The starting design was a 67-residue minibinder that laid three strands and the loops beside them against its target, a DUF1643 domain-containing protein from Oscillospiraceae. All structures and binding outcomes described here came from computational prediction, and none was measured in an experiment.

Target sequence: MPNNNPGNTNVLTGNMKTTAVFSRDGKYRYLLEKEWDETLPKAAIIMIQAGTADTVKMDTTTMLCVTNACDNSFGSISILNLFSSIHSDIPLSDKVNNAMIVRCCDEADKIIFAFGKGKQHLERKLEVLKMLEGYKEKFCCIADKRGRTLFHPLAPQVRREWILVPFQNEVNT

Starting binder sequence: MKMTLEEVLKKIADEVKDYELVYYESLESRDGKKQYFIFEFKDKNGEIIYRPYVVKDGKLKRLPGSR

The binder's first two strands, through Tyr23, Glu25, Leu27, Tyr36, Ile38 and Glu40, covered the target's helical stretch from Lys95 to Glu107. The third strand reached another helical stretch, at target Glu127, Lys130 and Met131. From a loop, binder Arg30 extended toward target Glu33 and Glu35, while binder Pro64 rested on the target's loop at Gly134 and Tyr135. Each mutant was made from the best design so far, the incumbent, and compared with it.

With Gly65 to Arg introduced, the binder's predicted affinity for the target fell sharply. The glycine, in the binder's C-terminal loop, had only grazed target Glu133 and Gly134. Arginine might seem a natural partner for that glutamate, but the mutant could not be placed on the target with confidence. The loop may have needed glycine's small size or backbone freedom.

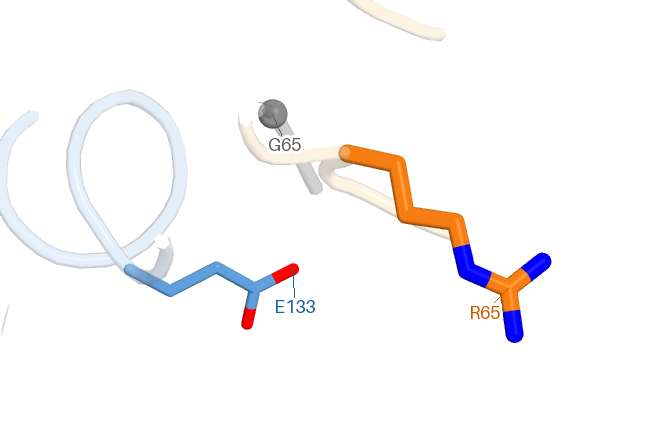
Gly65 to Arg is shown near target Glu133, with the old residue in gray, the new one in orange and the target in blue. Here and below, any dashes link polar atoms that lie close in one sampled model; a bond that most other predictions lack is treated as absent in the text.

If Glu47 to Tyr and Gly65 to Val were applied together, binding was predicted to go down steeply. Glu47, on the third strand, had formed a salt bridge with target Lys130, which tyrosine cannot do, and valine put a branched side chain in the loop. No reliable complex emerged, and the loss could not be divided between the mutations.

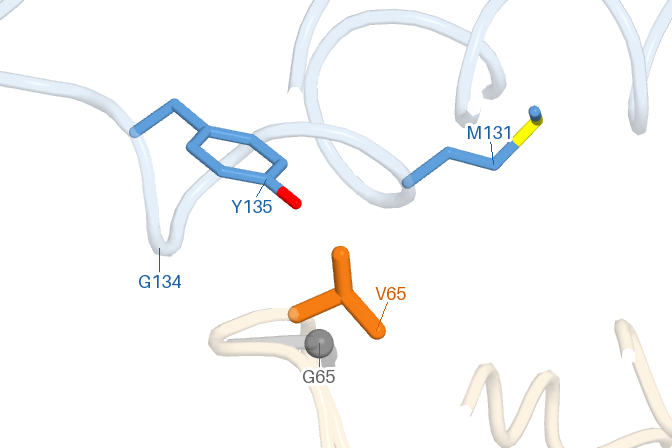
Gly65 to Val is shown with target Met131, Gly134 and Tyr135.

Within the binder, the Gly65 to Ala change decreased its modelled affinity. Alanine made no lasting contact, and binder Glu47, Ile48 and Tyr50 all lost their interactions with target Lys130. Since even a methyl group disturbed the third strand's contacts, glycine probably mattered for the shape of the loop.

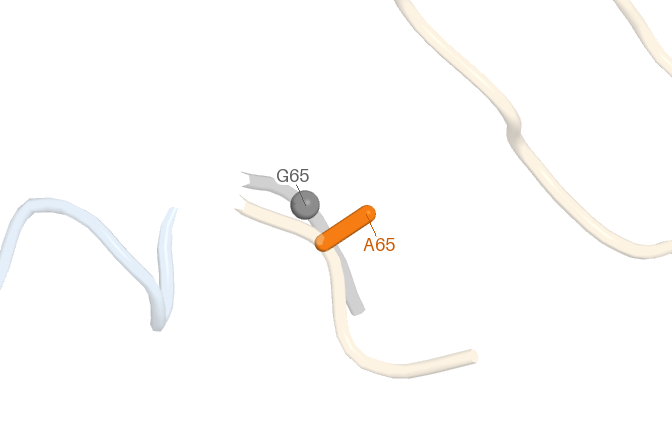
Gly65 to Ala is shown, with no target residue near enough to be drawn.

Once Leu27 to Ile was made, the predicted interaction was undermined. Both isomers lay against target Ala99 and Arg103 from the first strand, so the contacts did not explain the loss. Isoleucine branches closer to the backbone and may have fitted the helix surface less well.

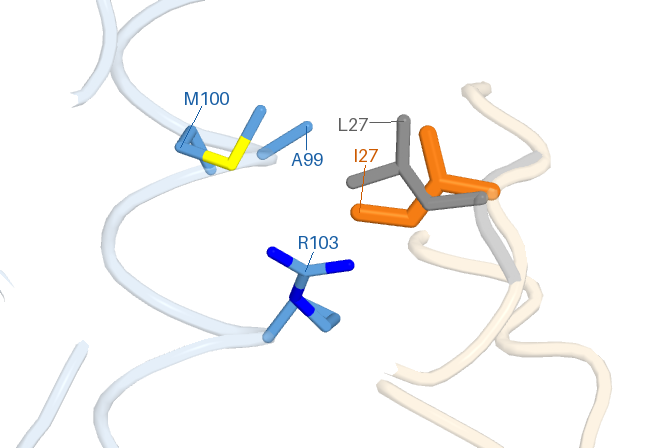
Leu27 to Ile is shown with target Ala99, Met100 and Arg103.

The Tyr36 to Leu mutant had greatly diminished predicted binding. From the second strand, the tyrosine had lain against target Arg103, Asp106 and Glu107 and hydrogen-bonded to Asp106. With leucine, the binder's position became uncertain. A flat ring tipped with a hydroxyl apparently suited this charged patch far better than an aliphatic side chain.

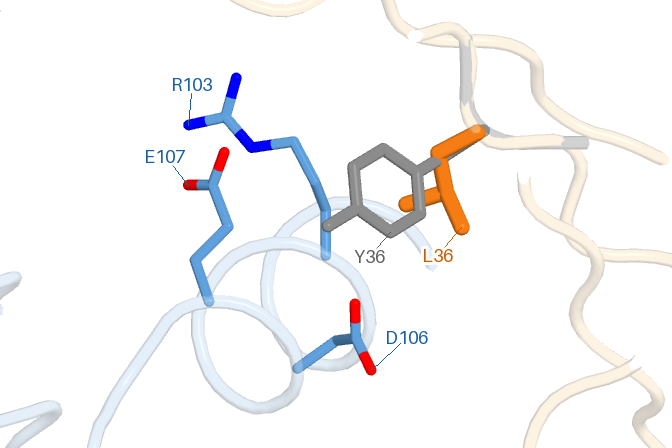
Tyr36 to Leu is shown with target Arg103, Asp106 and Glu107, with the mutant overlaid on the incumbent's pose.

Now, when it came to Tyr36 to Gln with Tyr50 to Arg, predicted binding got much worse. Tyr50, on the third strand, had covered target Lys130 and Met131 and hydrogen-bonded to Glu127. Both replacements can form hydrogen bonds but lack a ring, and no trustworthy binding mode was found. Either could have been responsible.

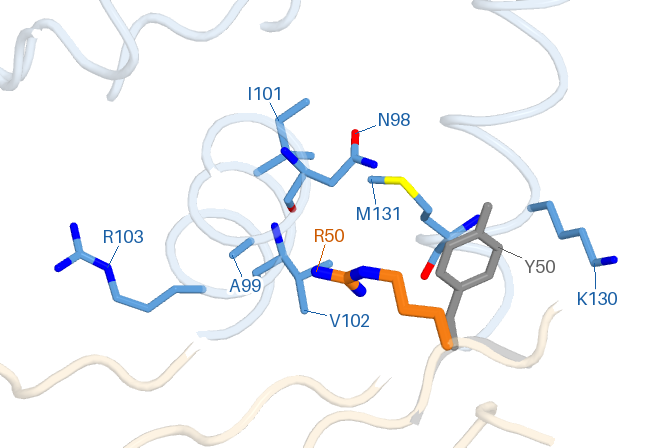
Tyr50 to Arg, overlaid on the incumbent's pose, is shown among target residues including Asn98, Val102, Lys130 and Met131.

With Glu28 to Arg introduced, the computed affinity rose, and this mutant became the incumbent. Position 28, on the first strand, hydrogen-bonded to target Arg103 through its backbone both before and after. Elsewhere, binder Glu40 gained a hydrogen bond to target Asn98. The arginine side chain found no partner, so direct contact did not explain the gain. Removing a negative charge may have helped on a target carrying Glu33, Glu35, Asp106 and Glu107.

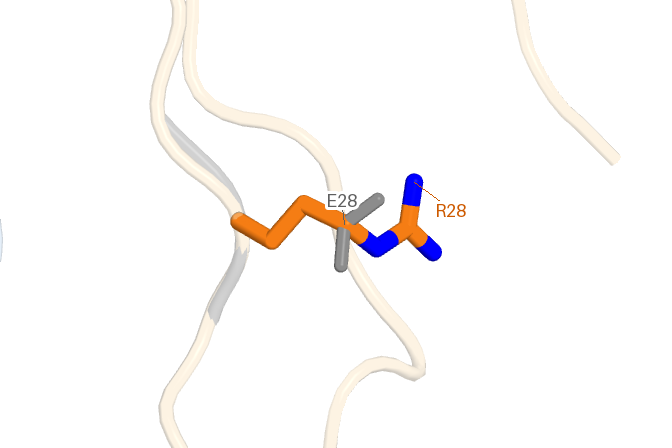
Glu28 to Arg is shown, with no target residue within drawing range.

If Arg28 to Leu and Arg30 to Pro were both applied, binding was expected to stay about flat, and the incumbent was kept. Leu28 retained the backbone bond. Arg30 had formed salt bridges with target Glu33 and Glu35 and hydrogen bonds with Ser76 and Ser78, whereas proline merely leaned on Glu107. However, binder Lys34 gained a salt bridge and binder Tyr36 a hydrogen bond, both to target Glu107. These may have compensated, as may removing arginine's charge from beside target Lys42.

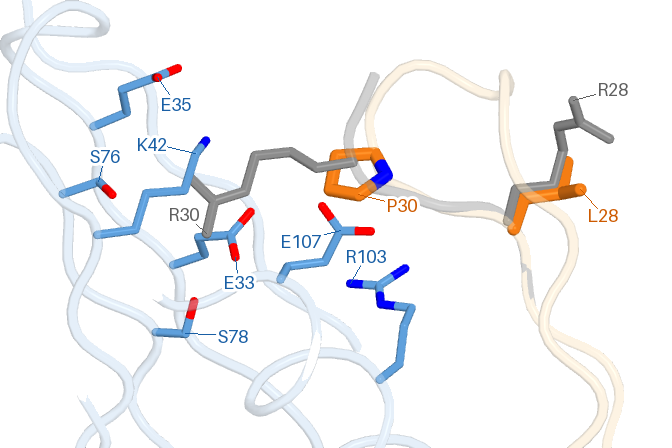
Arg30 to Pro and Arg28 to Leu are shown with target residues including Glu33, Glu35, Lys42, Arg103 and Glu107.

Within the first strand, the Tyr23 to Glu change decreased the predicted affinity. The ring had rested against target Lys95, and glutamate formed a salt bridge there instead. Binder Glu25 picked up contacts with target Lys95 and Val96, but binder Arg30 lost touch with target Lys42, Ser76 and Ser78. An exposed ion pair competes with water, and this one seemingly did not repay the lost packing.

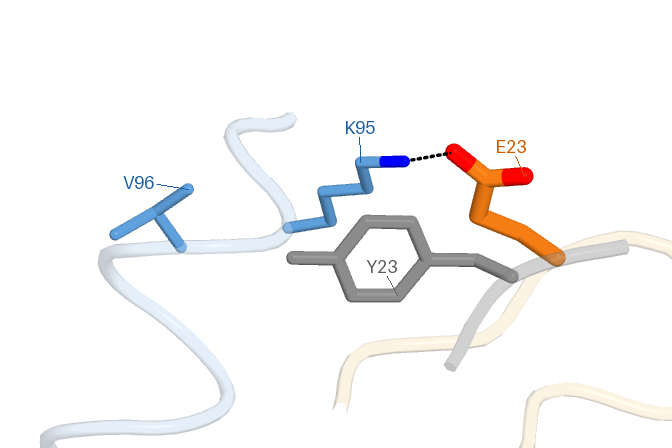
Tyr23 to Glu is shown with target Lys95 and Val96.

Once Pro52 to Tyr was made, the modelled interaction was strengthened, and the mutation was carried forward. Tyrosine kept proline's contact with target Val102 and also hydrogen-bonded to the backbone of target Met131. That longer reach probably helped, and replacing proline may also have favored the third strand's geometry. The gain came despite the loss of hydrogen bonds from binder Glu40 to target Asn98 and from binder Tyr50 to target Glu127.

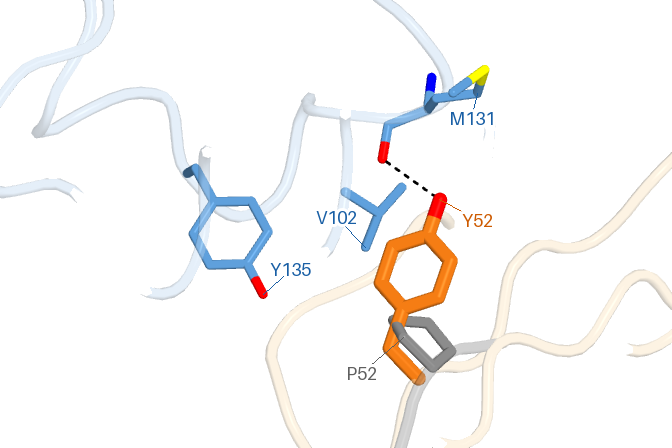
Pro52 to Tyr is shown with target Val102, Met131 and Tyr135.

The mutant combining Arg30 to His and Tyr52 to Leu had strongly diminished predicted binding. Histidine hydrogen-bonded to target Glu33, Arg103 and Glu107 but made none of arginine's salt bridges. Leucine still touched target Val102 but had no hydroxyl for the Met131 backbone. Binder Tyr50 regained its bond to target Glu127, while binder Glu40 packed less against target Lys95. Both mutations removed plausible anchors, so neither could be singled out.

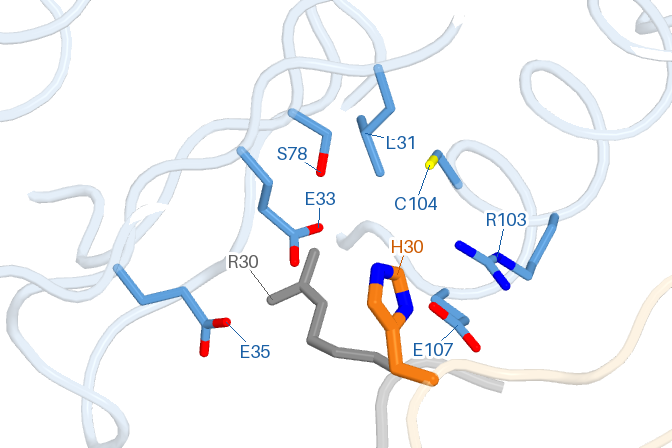
Arg30 to His is shown with target residues including Glu33, Glu35, Arg103 and Glu107.

Now, when it came to Arg30 to Ile, computed binding got worse. Isoleucine only brushed target Glu33 and Arg103, giving up the salt bridges and serine hydrogen bonds. A new backbone bond between binder Gly65 and target Gly134 was not enough to offset this. Unlike the proline mutant, this one gained no substitute bonds to target Glu107, which may explain the difference.

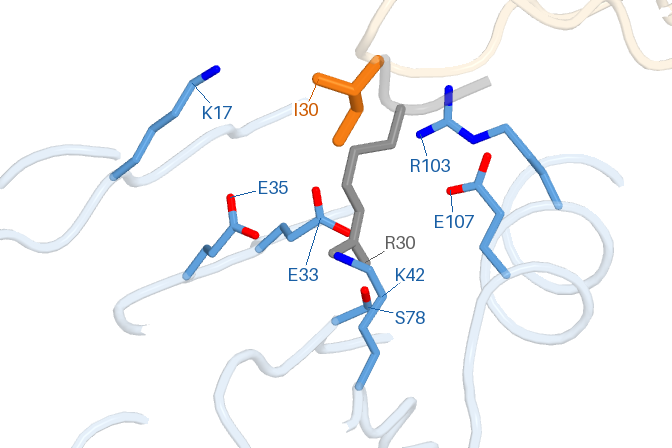
Arg30 to Ile is shown with target residues including Glu33, Glu35, Lys42, Arg103 and Glu107.

With Leu27 to Met introduced, the predicted affinity held roughly steady, so leucine stayed. Methionine kept the contacts with target Ala99 and Arg103 and reached Met100, while binder Glu47 recovered its salt bridge with target Lys130. The extra contacts brought no clear gain. Like leucine, methionine is unbranched next to the backbone, which may be why it was tolerated where isoleucine was not.

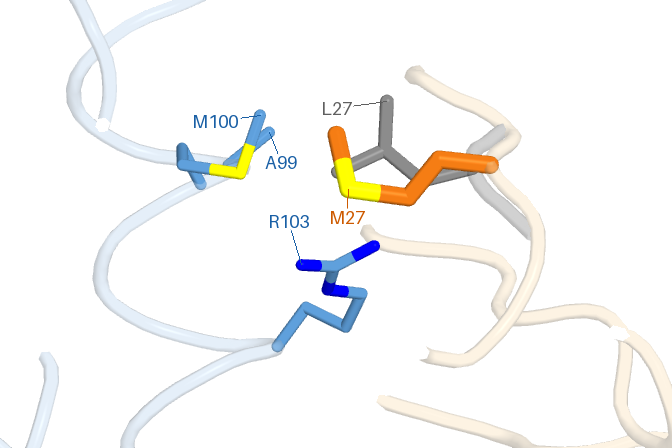
Leu27 to Met is shown with target Ala99, Met100 and Arg103.

If Glu47 to Asp and Ile48 to Leu were applied, predicted binding stayed about flat, and neither was adopted. In the incumbent, Glu47 only skimmed target Lys130, and the shorter aspartate made no persistent contact. Ile48's backbone hydrogen bond to that lysine gave way to a faint touch from leucine. This part of the third strand apparently contributed little by then.

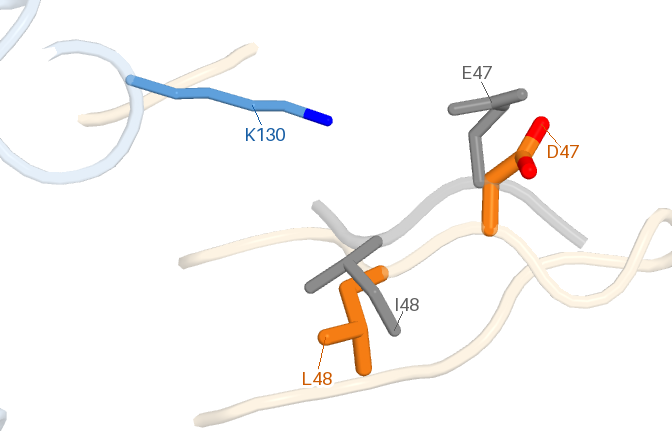
Ile48 to Leu and Glu47 to Asp are shown with target Lys130.

Within the binder, the paired changes Glu25 to Val and Arg28 to Lys increased the predicted affinity, and both passed into the new incumbent. Glu25 had touched target Ala99, whereas valine covered Lys95 as well. Lys28 kept the positive charge and the backbone bond to target Arg103. Binder Leu27 gained contact with target Met100, and binder Arg30 lost its salt bridge with target Glu35. Valine favors strands and suits a nonpolar surface, making it a plausible contributor, but it was not tested alone.

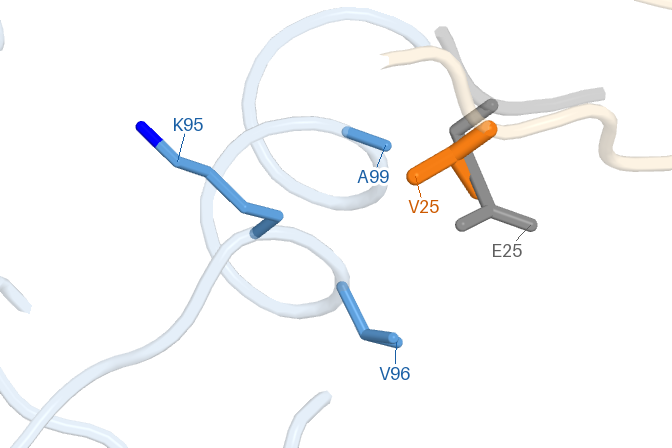
Glu25 to Val is shown with target Lys95, Val96 and Ala99.

Once Pro64 to Phe was made, the computed interaction was weakened. Proline had nestled against target Gly134 and Tyr135, but the larger phenylalanine touched only Gly134. Binder Arg67 also lost a backbone hydrogen bond to target Glu133. Proline's constrained ring had probably helped hold the binder's tail along the target loop.

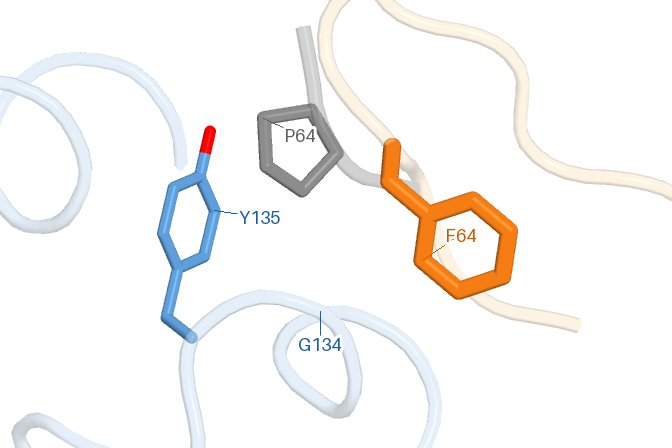
Pro64 to Phe is shown with target Gly134 and Tyr135.

The mutant carrying Tyr23 to Phe and Tyr36 to Ser had much diminished predicted binding. Phe23 preserved the contact with target Lys95. Serine, though it has a hydroxyl, lost the bond to target Asp106 and scarcely reached Arg103. Binder Leu27 also lost target Arg103, and binder Arg30 lost target Lys42 and Ser76. Given the earlier leucine result, position 36 was the likelier cause, although this pair could not prove it.

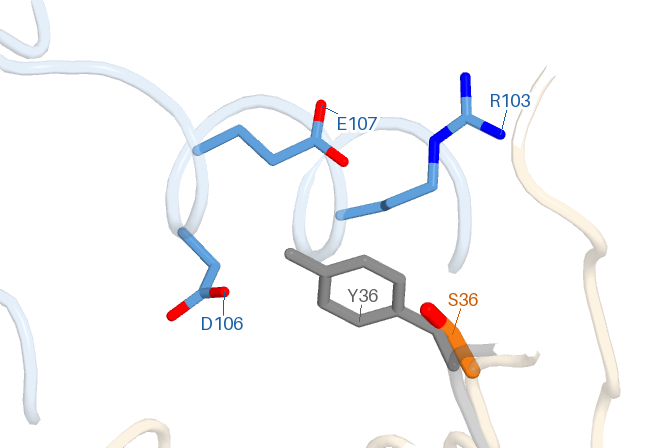
Tyr36 to Ser is shown with target Arg103, Asp106 and Glu107.

Now, when it came to Tyr50 to Glu, modelled binding got far worse. Glutamate did not pair with target Lys130. It abandoned the ring's packing on Lys130 and Met131 and only grazed Asn98. Binder Ile38 lost target Val102, and the hydrogen bonds from binder Tyr52 and Arg67 disappeared. New contacts from binder Val25 to target Val96 and from binder Arg30 to target Glu35 did not make up for this. The ring seemed to support that whole side of the interface.

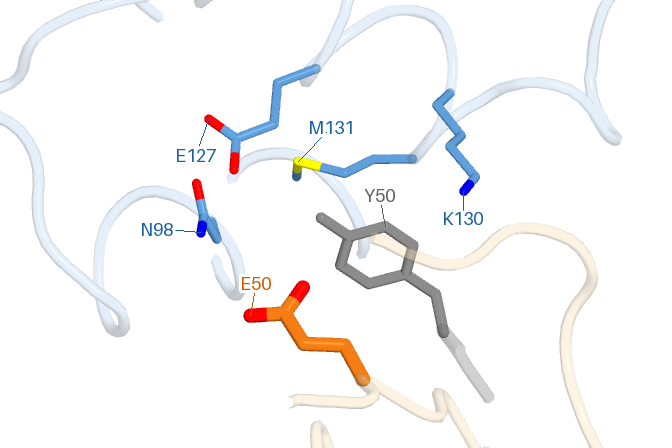
Tyr50 to Glu is shown with target Asn98, Glu127, Lys130 and Met131.

The best design overall therefore differed from the start by Glu25 to Val, Glu28 to Lys (by way of Arg) and Pro52 to Tyr. It was predicted to bind far better than the starting design, with a confidently modelled interface.

Final binder sequence: MKMTLEEVLKKIADEVKDYELVYYVSLKSRDGKKQYFIFEFKDKNGEIIYRYYVVKDGKLKRLPGSR

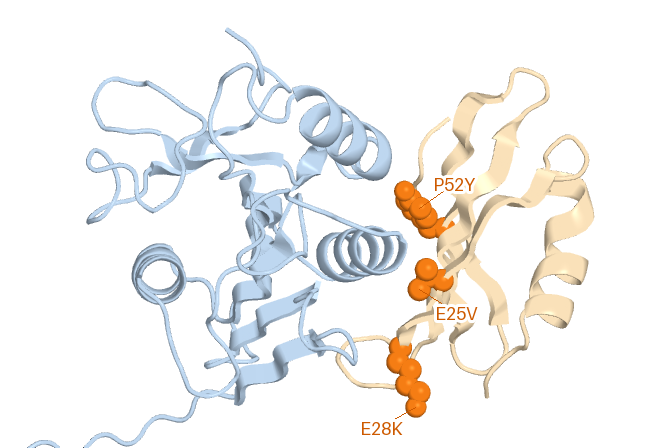
The final complex is shown with the target in pale blue, the binder in pale orange and the side chains that differ from the start as orange spheres.

For this target, the predictions favored a sheet that presented tyrosines to the two helical stretches. Binder Tyr36 lay on target Arg103 and bonded to Asp106, Tyr50 covered target Lys130 and Met131, and Tyr52 linked target Val102 to the Met131 backbone. Every mutant that replaced one of these was predicted to bind far worse, though only positions 36 and 50 had their tyrosines removed singly. Along the target helix from Lys95 to Arg103, the favored arrangement was a ring at binder position 23, valine at 25 and leucine or methionine at 27, supported by the unvaried Ile38 and Glu40.

At the edges, the predictions favored a basic residue over glutamate at binder position 28, and arginine at 30 for the target's acidic patch around Glu33, although proline was tolerated there alongside Leu28. Binder Pro64 and Gly65 were best left alone, while positions 47 and 48 accepted conservative changes. The predictions argued against isoleucine at 27 or 30, against adding a side chain at 65, and against trading a ring that packed on a target lysine for a glutamate, even when a salt bridge formed.